A binder for this site on the putative RNA polymerase II subunit B1 CTD phosphatase RPAP2 homolog, from the melanogaster group of fruit flies, faces a problem of mixed chemistry. The helical surface places aspartates and glutamates beside valines, leucines and an isoleucine, with lysines close by. Carboxylates need polar partners to replace the water they lose on burial, whereas aliphatic side chains are best covered by other nonpolar groups, and one small protein has to meet both demands at close quarters.

The target sequence is: MTTEKGEQLRQQLIAAVVKKRAAIARAHEIVVRLLEPGIPEPEFLSLLCEIGPPNYSDIVDEREINKLCGYPLCSTVLENVPKQKYSISASKNKVYDITERKKFCSGYCFKASEYIKSQVPTSPLWLRDRETRPSFQLLPRNT

The starting design, a 64-residue minibinder, is: SVDEIIIEVVKLYLSGNIYEAMAVRRKLLSKEERRKHFPNMTSKKNIKKVLSKLAKKYGVKPLN

A model of the two together, with the target as the first chain:
């Protein structure tokens, strides 16, 4: 009995480690996939339940390195991106933190990216198979 | 050195540790160094091309 119970517990622990590693590896594959311009909306939305907010931030940062707008649905090339963290408006006597905004081609893409990132689940990746999938909403466009 | 960082990143990519390779590259290289040495890292095909060139340049052996 104890040997059989011991083996069952060992197999459960191994399965849990494998499941966790697989979920993390899957999230990393999605990060790489979302670096590519031109992803269709249905594909983008289908992948969000398999990543966490840190994974989403990595997508935005890696896209910026390659001079792509950080919003994964946008294919616009970033040009003349400011290197500074802050922007100063002498006329308004204000300092603006542009660290995140400069990663996007437009105010819309910045807002749209923040909107969808806020909907990305924060639960552990390897526990998501037991969760109800969120209905992700894209920020409406003004066209 | 920049060369030592590039070698480590290439080794991580070739061993299948893509996410760690991306993280090390982002943490230890400037944006300009990343763009110069790792251009167009936006698809599996382009990643393979860049890694082949760097592995040859720095004498990094592919893993089996």
């Amino acid at each position: 009995m104890t040997t059989e119970k011991g083996e069952q517990l060992r197999q459960q622990l191994i399965a849990a480690v494998v499941k966790k590693r697989a979920a993390i590896a899957r999230a990393h594959e999605i990060v790489v996939r979302l670096l590519e311009p031109g992803i269709p909306e249905p594909e983008f939305l289908s992948l969000l339940c398999e990543i966490g907010p840190p994974n989403y931030s990595d997508i935005v940062d890696e896209r910026e390195i390659n001079k792509l707008c950080g919003y994964p649905l946008c294919s616009t090339v970033l040009e003349n991106v400011p290197k500074q963290k802050y922007s100063i408006s002498a006329s308004k006597n204000k300092v603006y933190d542009i660290t995140e905004r400069k990663k996007f081609c437009s105010g819309y893409c910045f807002k749209a990216s923040e909107y969808i990132k806020s909907q990305v689940p924060t639960s552990p990746l390897w526990l998501r198979d037991r969760e109800t999938r969120p209905s992700f909403q894209l920020l409406p466009r003004n066209t | 050195s920049v060369d030592e960082i590039i070698i480590e990143v290439v080794k991580l990519y070739l061993s299948g540790n893509i996410y760690e390779a991306m993280a090390v590259r982002r943490k230890l290289l400037s944006k300009e160094e990343r763009r110069k040495h790792f251009p167009n890292m936006t698809s599996k095909k382009n990643i393979k091309k860049v890694l082949s060139k760097l592995a040859k340049k720095y004498g990094v052996k592919p893993l089996n």

All structures and outcomes here are computed, so each verdict reflects a predicted interface and not a measured affinity. Every mutant is made from, and compared with, the best design so far, called the template. Mutations always refer to the binder.

The first mutant, M41A/T42L, shortens one loop residue and replaces its hydroxyl-bearing neighbor with a hydrophobic one. The starting design cannot be placed on the target with confidence, so neither original residue has known partners. The pair is expected to reduce affinity. The mutant's placement is just as uncertain, which leaves no contacts to explain the difference, and the starting design remains the template.

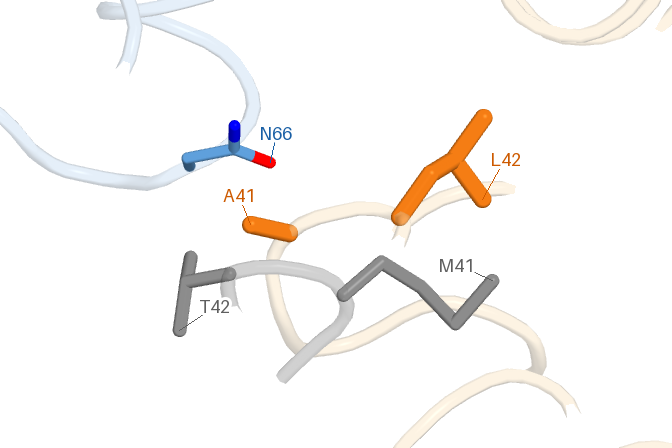
M41A/T42L near target N66, with the old binder laid onto the new pose; in the close-ups, old side chains are gray, new ones orange and target residues blue. Throughout, dashed lines are the polar contacts of just the one model drawn; the text counts only contacts that most of the models share.

R25E/R34E reverses the charge of two arginines, in the binder's second and third helices, whose partners are likewise unknown. A reduction in affinity is predicted, again without a reliable pose. Adding carboxylates to a binder for an acidic site could cause repulsion, but this is an inference from composition alone.

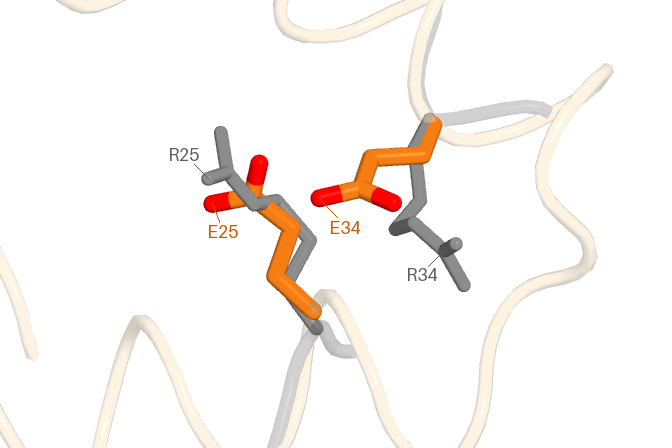
R25E/R34E, with the old binder laid onto the new pose and no target residue close enough to be drawn.

Y19M/N40Y removes an aromatic ring from helix 2 and introduces one in the loop, at positions with no assignable contacts. This mutant is expected to bind less tightly than the template. It finds no dependable orientation, and the effects of the two mutations cannot be separated.

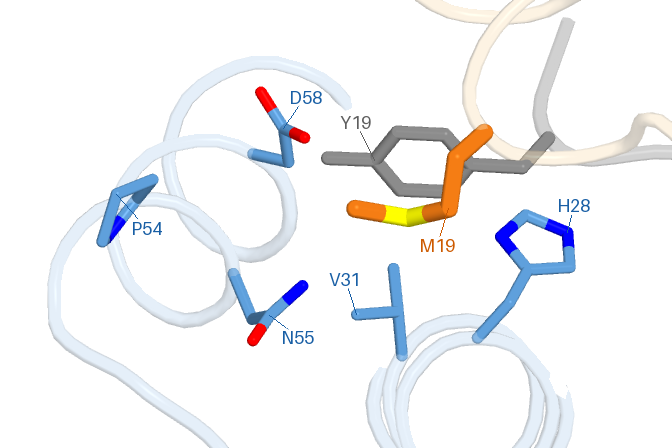
Y19M with target H28, V31, P54, N55 and D58.

In R25K/M41F, position 25 keeps its positive charge on a different group, while the flexible loop methionine becomes a rigid aromatic residue. Neither has a defined partner beforehand. The expected affinity falls, and because the complex remains ill defined, no structural reason can be given.

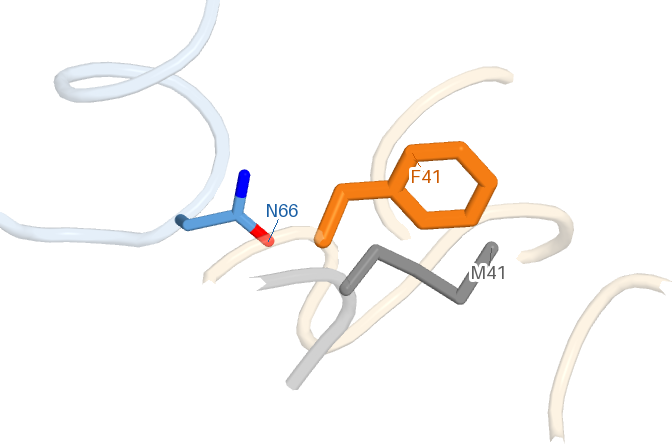
M41F with target N66.

S15K/I47M puts a lysine in helix 1 and exchanges a branched hydrophobic residue in helix 4 for an unbranched one, again without known prior contacts. The combination is expected to enhance affinity, and it becomes the template. A credible pose now emerges, in which binder M47 grazes target V32 and L35, while binder K15 has no persistent partner. The added positive charge may favor the acidic surface from a distance, or methionine may adapt to the nonpolar patch, but such light contact does little to explain the gain, and neither mutation can be credited alone.

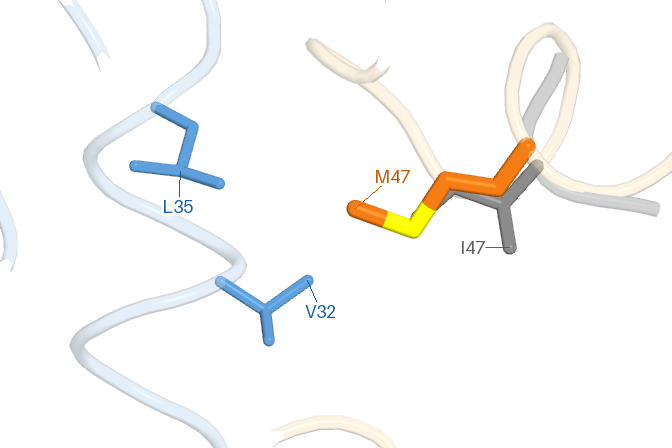
I47M with target V32 and L35.

Y19L alters a helix 2 tyrosine that, in the new template, lies against target H28, V31 and D58 and hydrogen bonds to D58. This single mutation is expected to reduce affinity sharply, and the pose becomes unreliable. Tyrosine probably suits the spot because its ring covers the histidine and valine while its hydroxyl serves the carboxylate. Leucine retains hydrophobicity but has neither the flat ring nor a side-chain hydrogen bond donor, and the same is true of the methionine tried earlier.

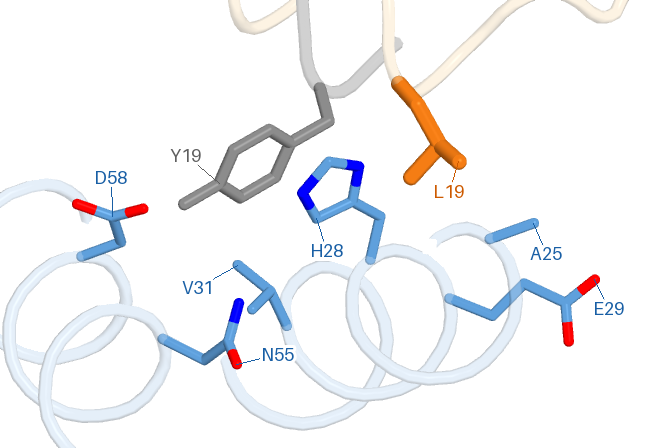
Y19L with target A25, H28, E29, V31, N55 and D58.

K31R/F38L changes a helix 3 lysine that forms a salt bridge with target E64, together with a loop phenylalanine that only brushes target N66. Weaker binding is predicted, and the mutant has no well-defined position on the target. Arginine should still be able to pair with a glutamate, so the contacts offer no clear explanation. The smaller residue at position 38 might support the loop less well, although that mutation is not tested alone.

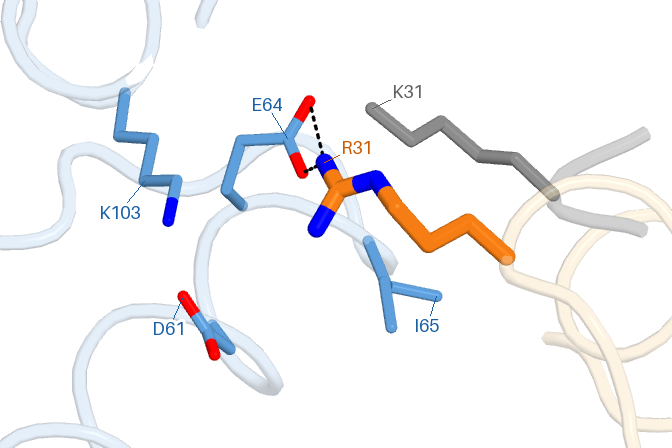
K31R with target D61, E64, I65 and K103.

Y19R/M41L replaces the tyrosine that contacts target H28, V31 and D58, along with the methionine whose backbone hydrogen bonds to target N66. The expected result is a large reduction in affinity, with no trustworthy pose. Arginine could in principle pair with D58, but it would be a poor substitute for an aromatic ring against H28 and V31. That reading agrees with the other replacements of Y19, though M41L may also contribute.

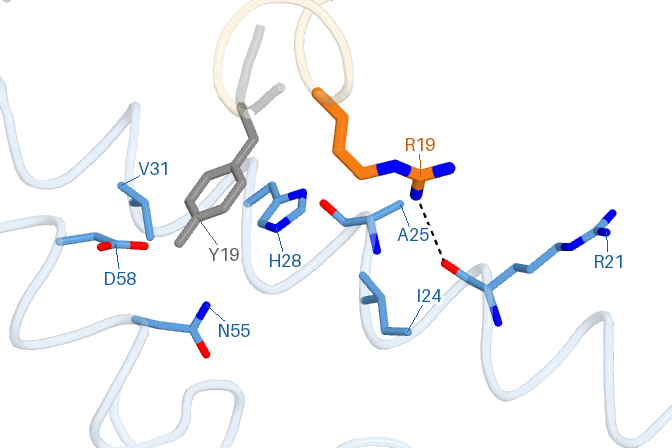
Y19R with target R21, I24, A25, H28, V31, N55 and D58.

I18V/M41R trims a helix 2 isoleucine that rests on target V32 and places a charge on the loop residue bonded through its backbone to target N66. Predicted affinity drops steeply, and the binder can no longer be confidently positioned. Valine may be too short to reach V32, or arginine may disturb the loop. A backbone hydrogen bond needs no particular side chain, but it does depend on a local conformation that side chains can influence.

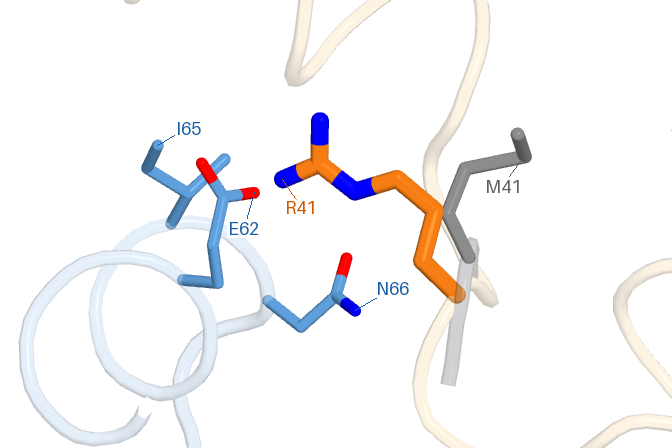
M41R with target E62, I65 and N66.

R34L substitutes an aliphatic residue for the helix 3 arginine that packs against target I65. It is expected to enhance affinity greatly and is adopted as the template. Leucine keeps the I65 contact. Elsewhere, binder Y19 gains a hydrogen bond to target N55 and binder K44 a salt bridge to target E29, while binder I18 loses its packing on target V32. The arginine made no salt bridge to the target, so leucine probably provides the useful nonpolar contact without the cost of holding a charge beside an isoleucine. Even on an acidic surface, the immediate neighbor can matter more than net charge.

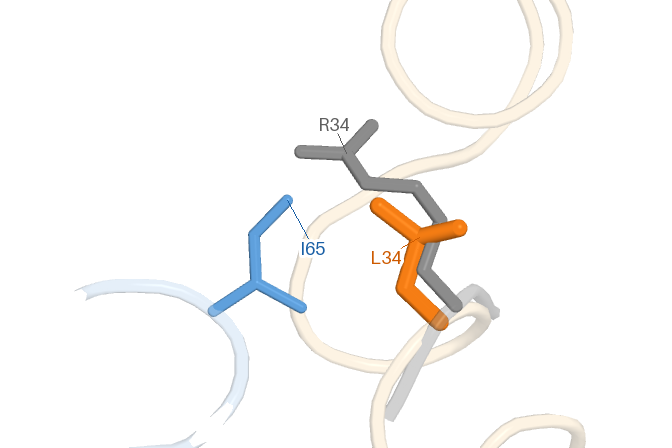
R34L with target I65.

I18L/M47I changes two residues facing target V32, which I18 now barely reaches and M47 packs against. The second mutation restores the starting residue. Together they are expected to enhance affinity, and both are carried forward. L18 still only skims V32, and I47 packs on it as methionine did. Binder K31 gains packing on target E64, binder R35 moves near the like-charged target K67, and the recent links to target N55 and E29 disappear. A subtle reseating of the helices is possible, but the contacts do not account for the gain. The result also suggests that methionine at position 47 is not required.

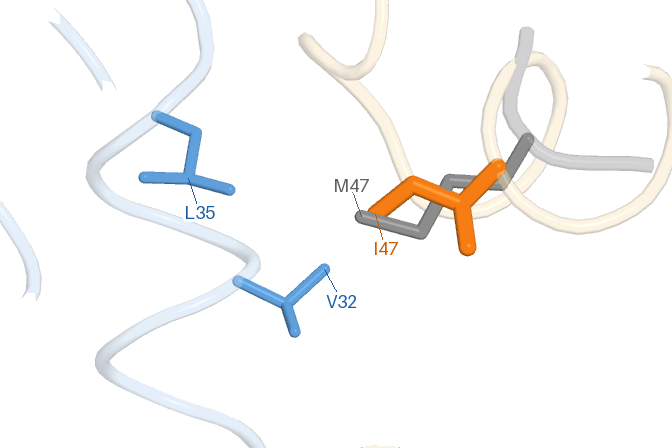
M47I with target V32 and L35.

R25P places proline in helix 2, at an arginine that forms a salt bridge with target E62. A severe loss of affinity is expected. Proline makes no lasting contact with the target. Binder Y19 stops packing on target D58 and binder K31 on target E64, although binder S43 now meets target E36. Two penalties probably combine, since the charge pair is gone and proline, lacking a backbone amide hydrogen, tends to distort a helix.

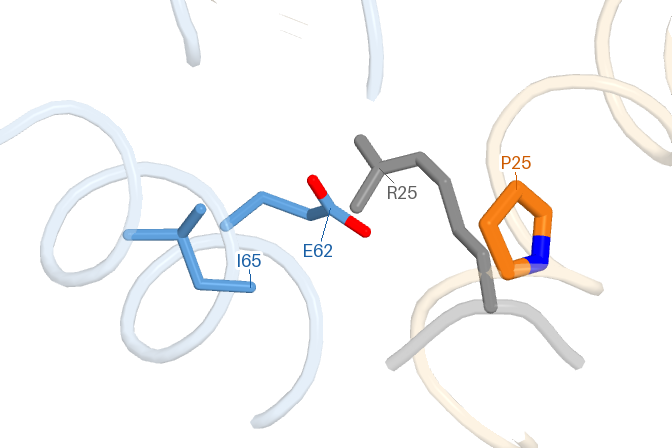
R25P with target E62 and I65.

R25Y/K44E exchanges the same partner of target E62 for tyrosine and reverses the charge of a helix 4 lysine at the fringe of target V32. This mutant is expected to bind far more weakly. Y25 packs on E62 and hydrogen bonds to it, and E44 remains marginal to V32. Binder Y19 regains its bond to target N55, but the backbone-to-backbone hydrogen bond between binder T42 and target E36 is lost. A neutral hydrogen bond may be an inadequate replacement for the salt bridge, though the new negative charge at position 44 could share the blame.

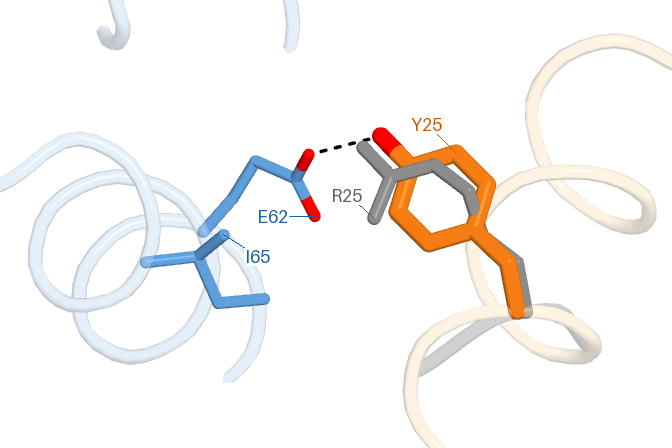
R25Y with target E62 and I65.

L34Y/F38Y introduces tyrosines at the leucine that covers target I65 and at the phenylalanine lightly touching target N66. The pair is expected to reduce affinity substantially, and no reliable pose survives. A bulky ring with a polar tip may fit I65 less well than leucine does, but the added hydroxyl at position 38 is an equally untested cause on its own.

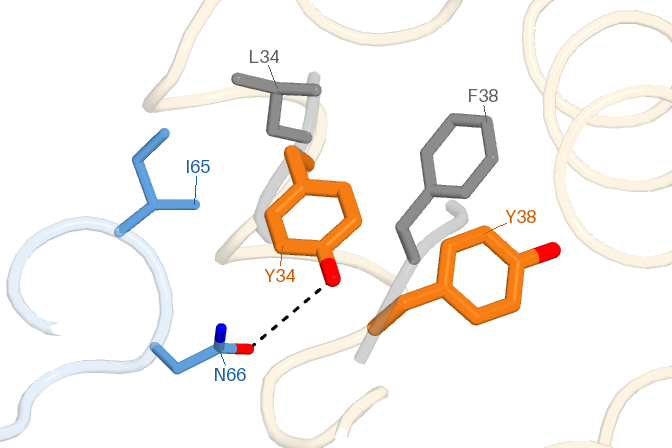
L34Y/F38Y with target I65 and N66.

L34E puts a carboxylate on the residue packed against target I65, with no accompanying mutation. The predicted affinity is much lower. Glutamate still touches I65, and new contacts join binder E32, N40 and S43 to target K83, N66 and E36, respectively. Binder K31 loses its packing on target E64, and binder R35 moves away from target K67. Contact with I65 is thus insufficient in itself. Arginine and glutamate both fare worse than leucine, which suggests that a charge of either sign is unwelcome here, whatever is gained around it.

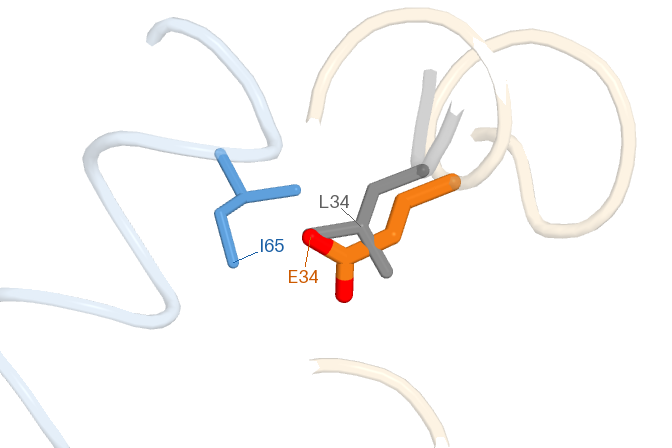
L34E with target I65.

K31R/L34M makes two conservative changes in helix 3. In the template, K31 packs and pairs with target E64 while lying near target K102, and L34 rests on target I65. Affinity is expected to stay about the same, so the template is kept. R31 preserves the E64 interactions and also reaches I65, with target K103 now its like-charged neighbor, and M34 maintains the I65 packing. Binder R26 gains packing on target E62, and binder R35 leaves the vicinity of target K67 and pairs with E64. Unless opposing effects cancel, both positions appear to accept a side chain of similar chemistry.

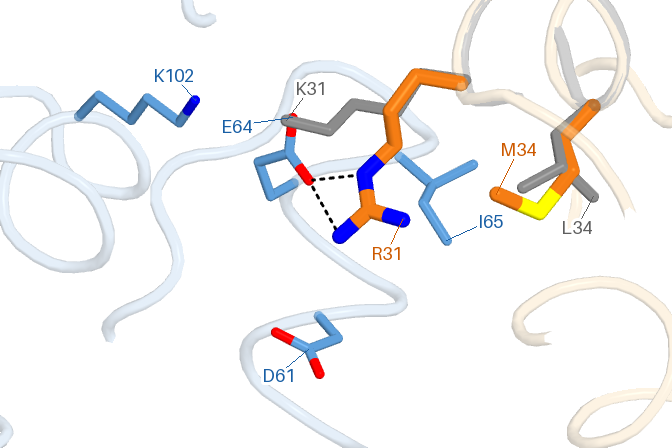
K31R/L34M with target D61, E64, I65 and K102.

R25E/R35A removes two arginines. Binder R25 pairs with target E62, while binder R35 hydrogen bonds to the backbone of target E64 and I65 and packs against I65 and K67, despite sharing the latter's charge. A large reduction in affinity is expected, and the pose is no longer credible. Glutamate probably turns attraction to E62 into repulsion, and alanine cannot reach the target backbone, but their shares of the loss are unresolved.

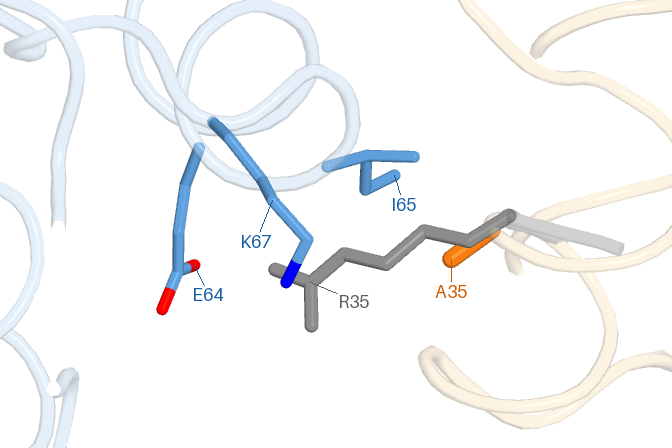
R35A with target E64, I65 and K67.

The best design overall is the template produced by I18L/M47I. It differs from the start by S15K/I18L/R34L, has a confidently modelled interface, and is expected to bind far more tightly than the starting design.

Its sequence is: SVDEIIIEVVKLYLKGNLYEAMAVRRKLLSKEELRKHFPNMTSKKNIKKVLSKLAKKYGVKPLN

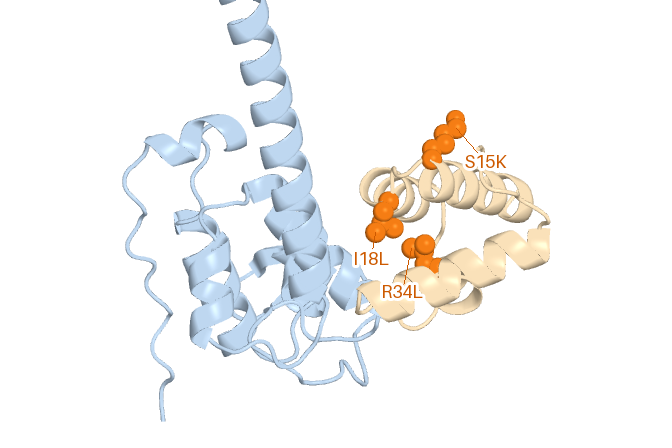
The final complex, with the target pale blue, the binder pale orange and the side chains that differ from the start shown as orange spheres.

The predictions favor a binder that matches each part of this surface locally. Position 19 is best served by tyrosine, covering target H28 and V31 and hydrogen bonding to D58. Position 34 calls for a nonpolar, nonaromatic side chain against target I65, with leucine best supported and methionine apparently tolerated. The acidic residues are met by positive ones: binder R25 pairs with target E62, R26 with D58 and E62, and lysine or perhaps arginine at position 31 with E64. Binder R35 reaches the backbone of target E64 and I65.

Around this core, binder M22 packs on target E62, aliphatic residues at positions 18 and 47 face target V32, and the loop at M41 and T42 uses its backbone to hydrogen bond with target N66 and E36. The roles of M22 and R26 rest on the model alone, as neither is mutated. The predictions argue against replacing Y19, placing a charge at position 34, or giving up the arginine at position 25, especially for proline. With less certainty, because the evidence comes from double mutants, they also discourage shortening R35 and altering the loop.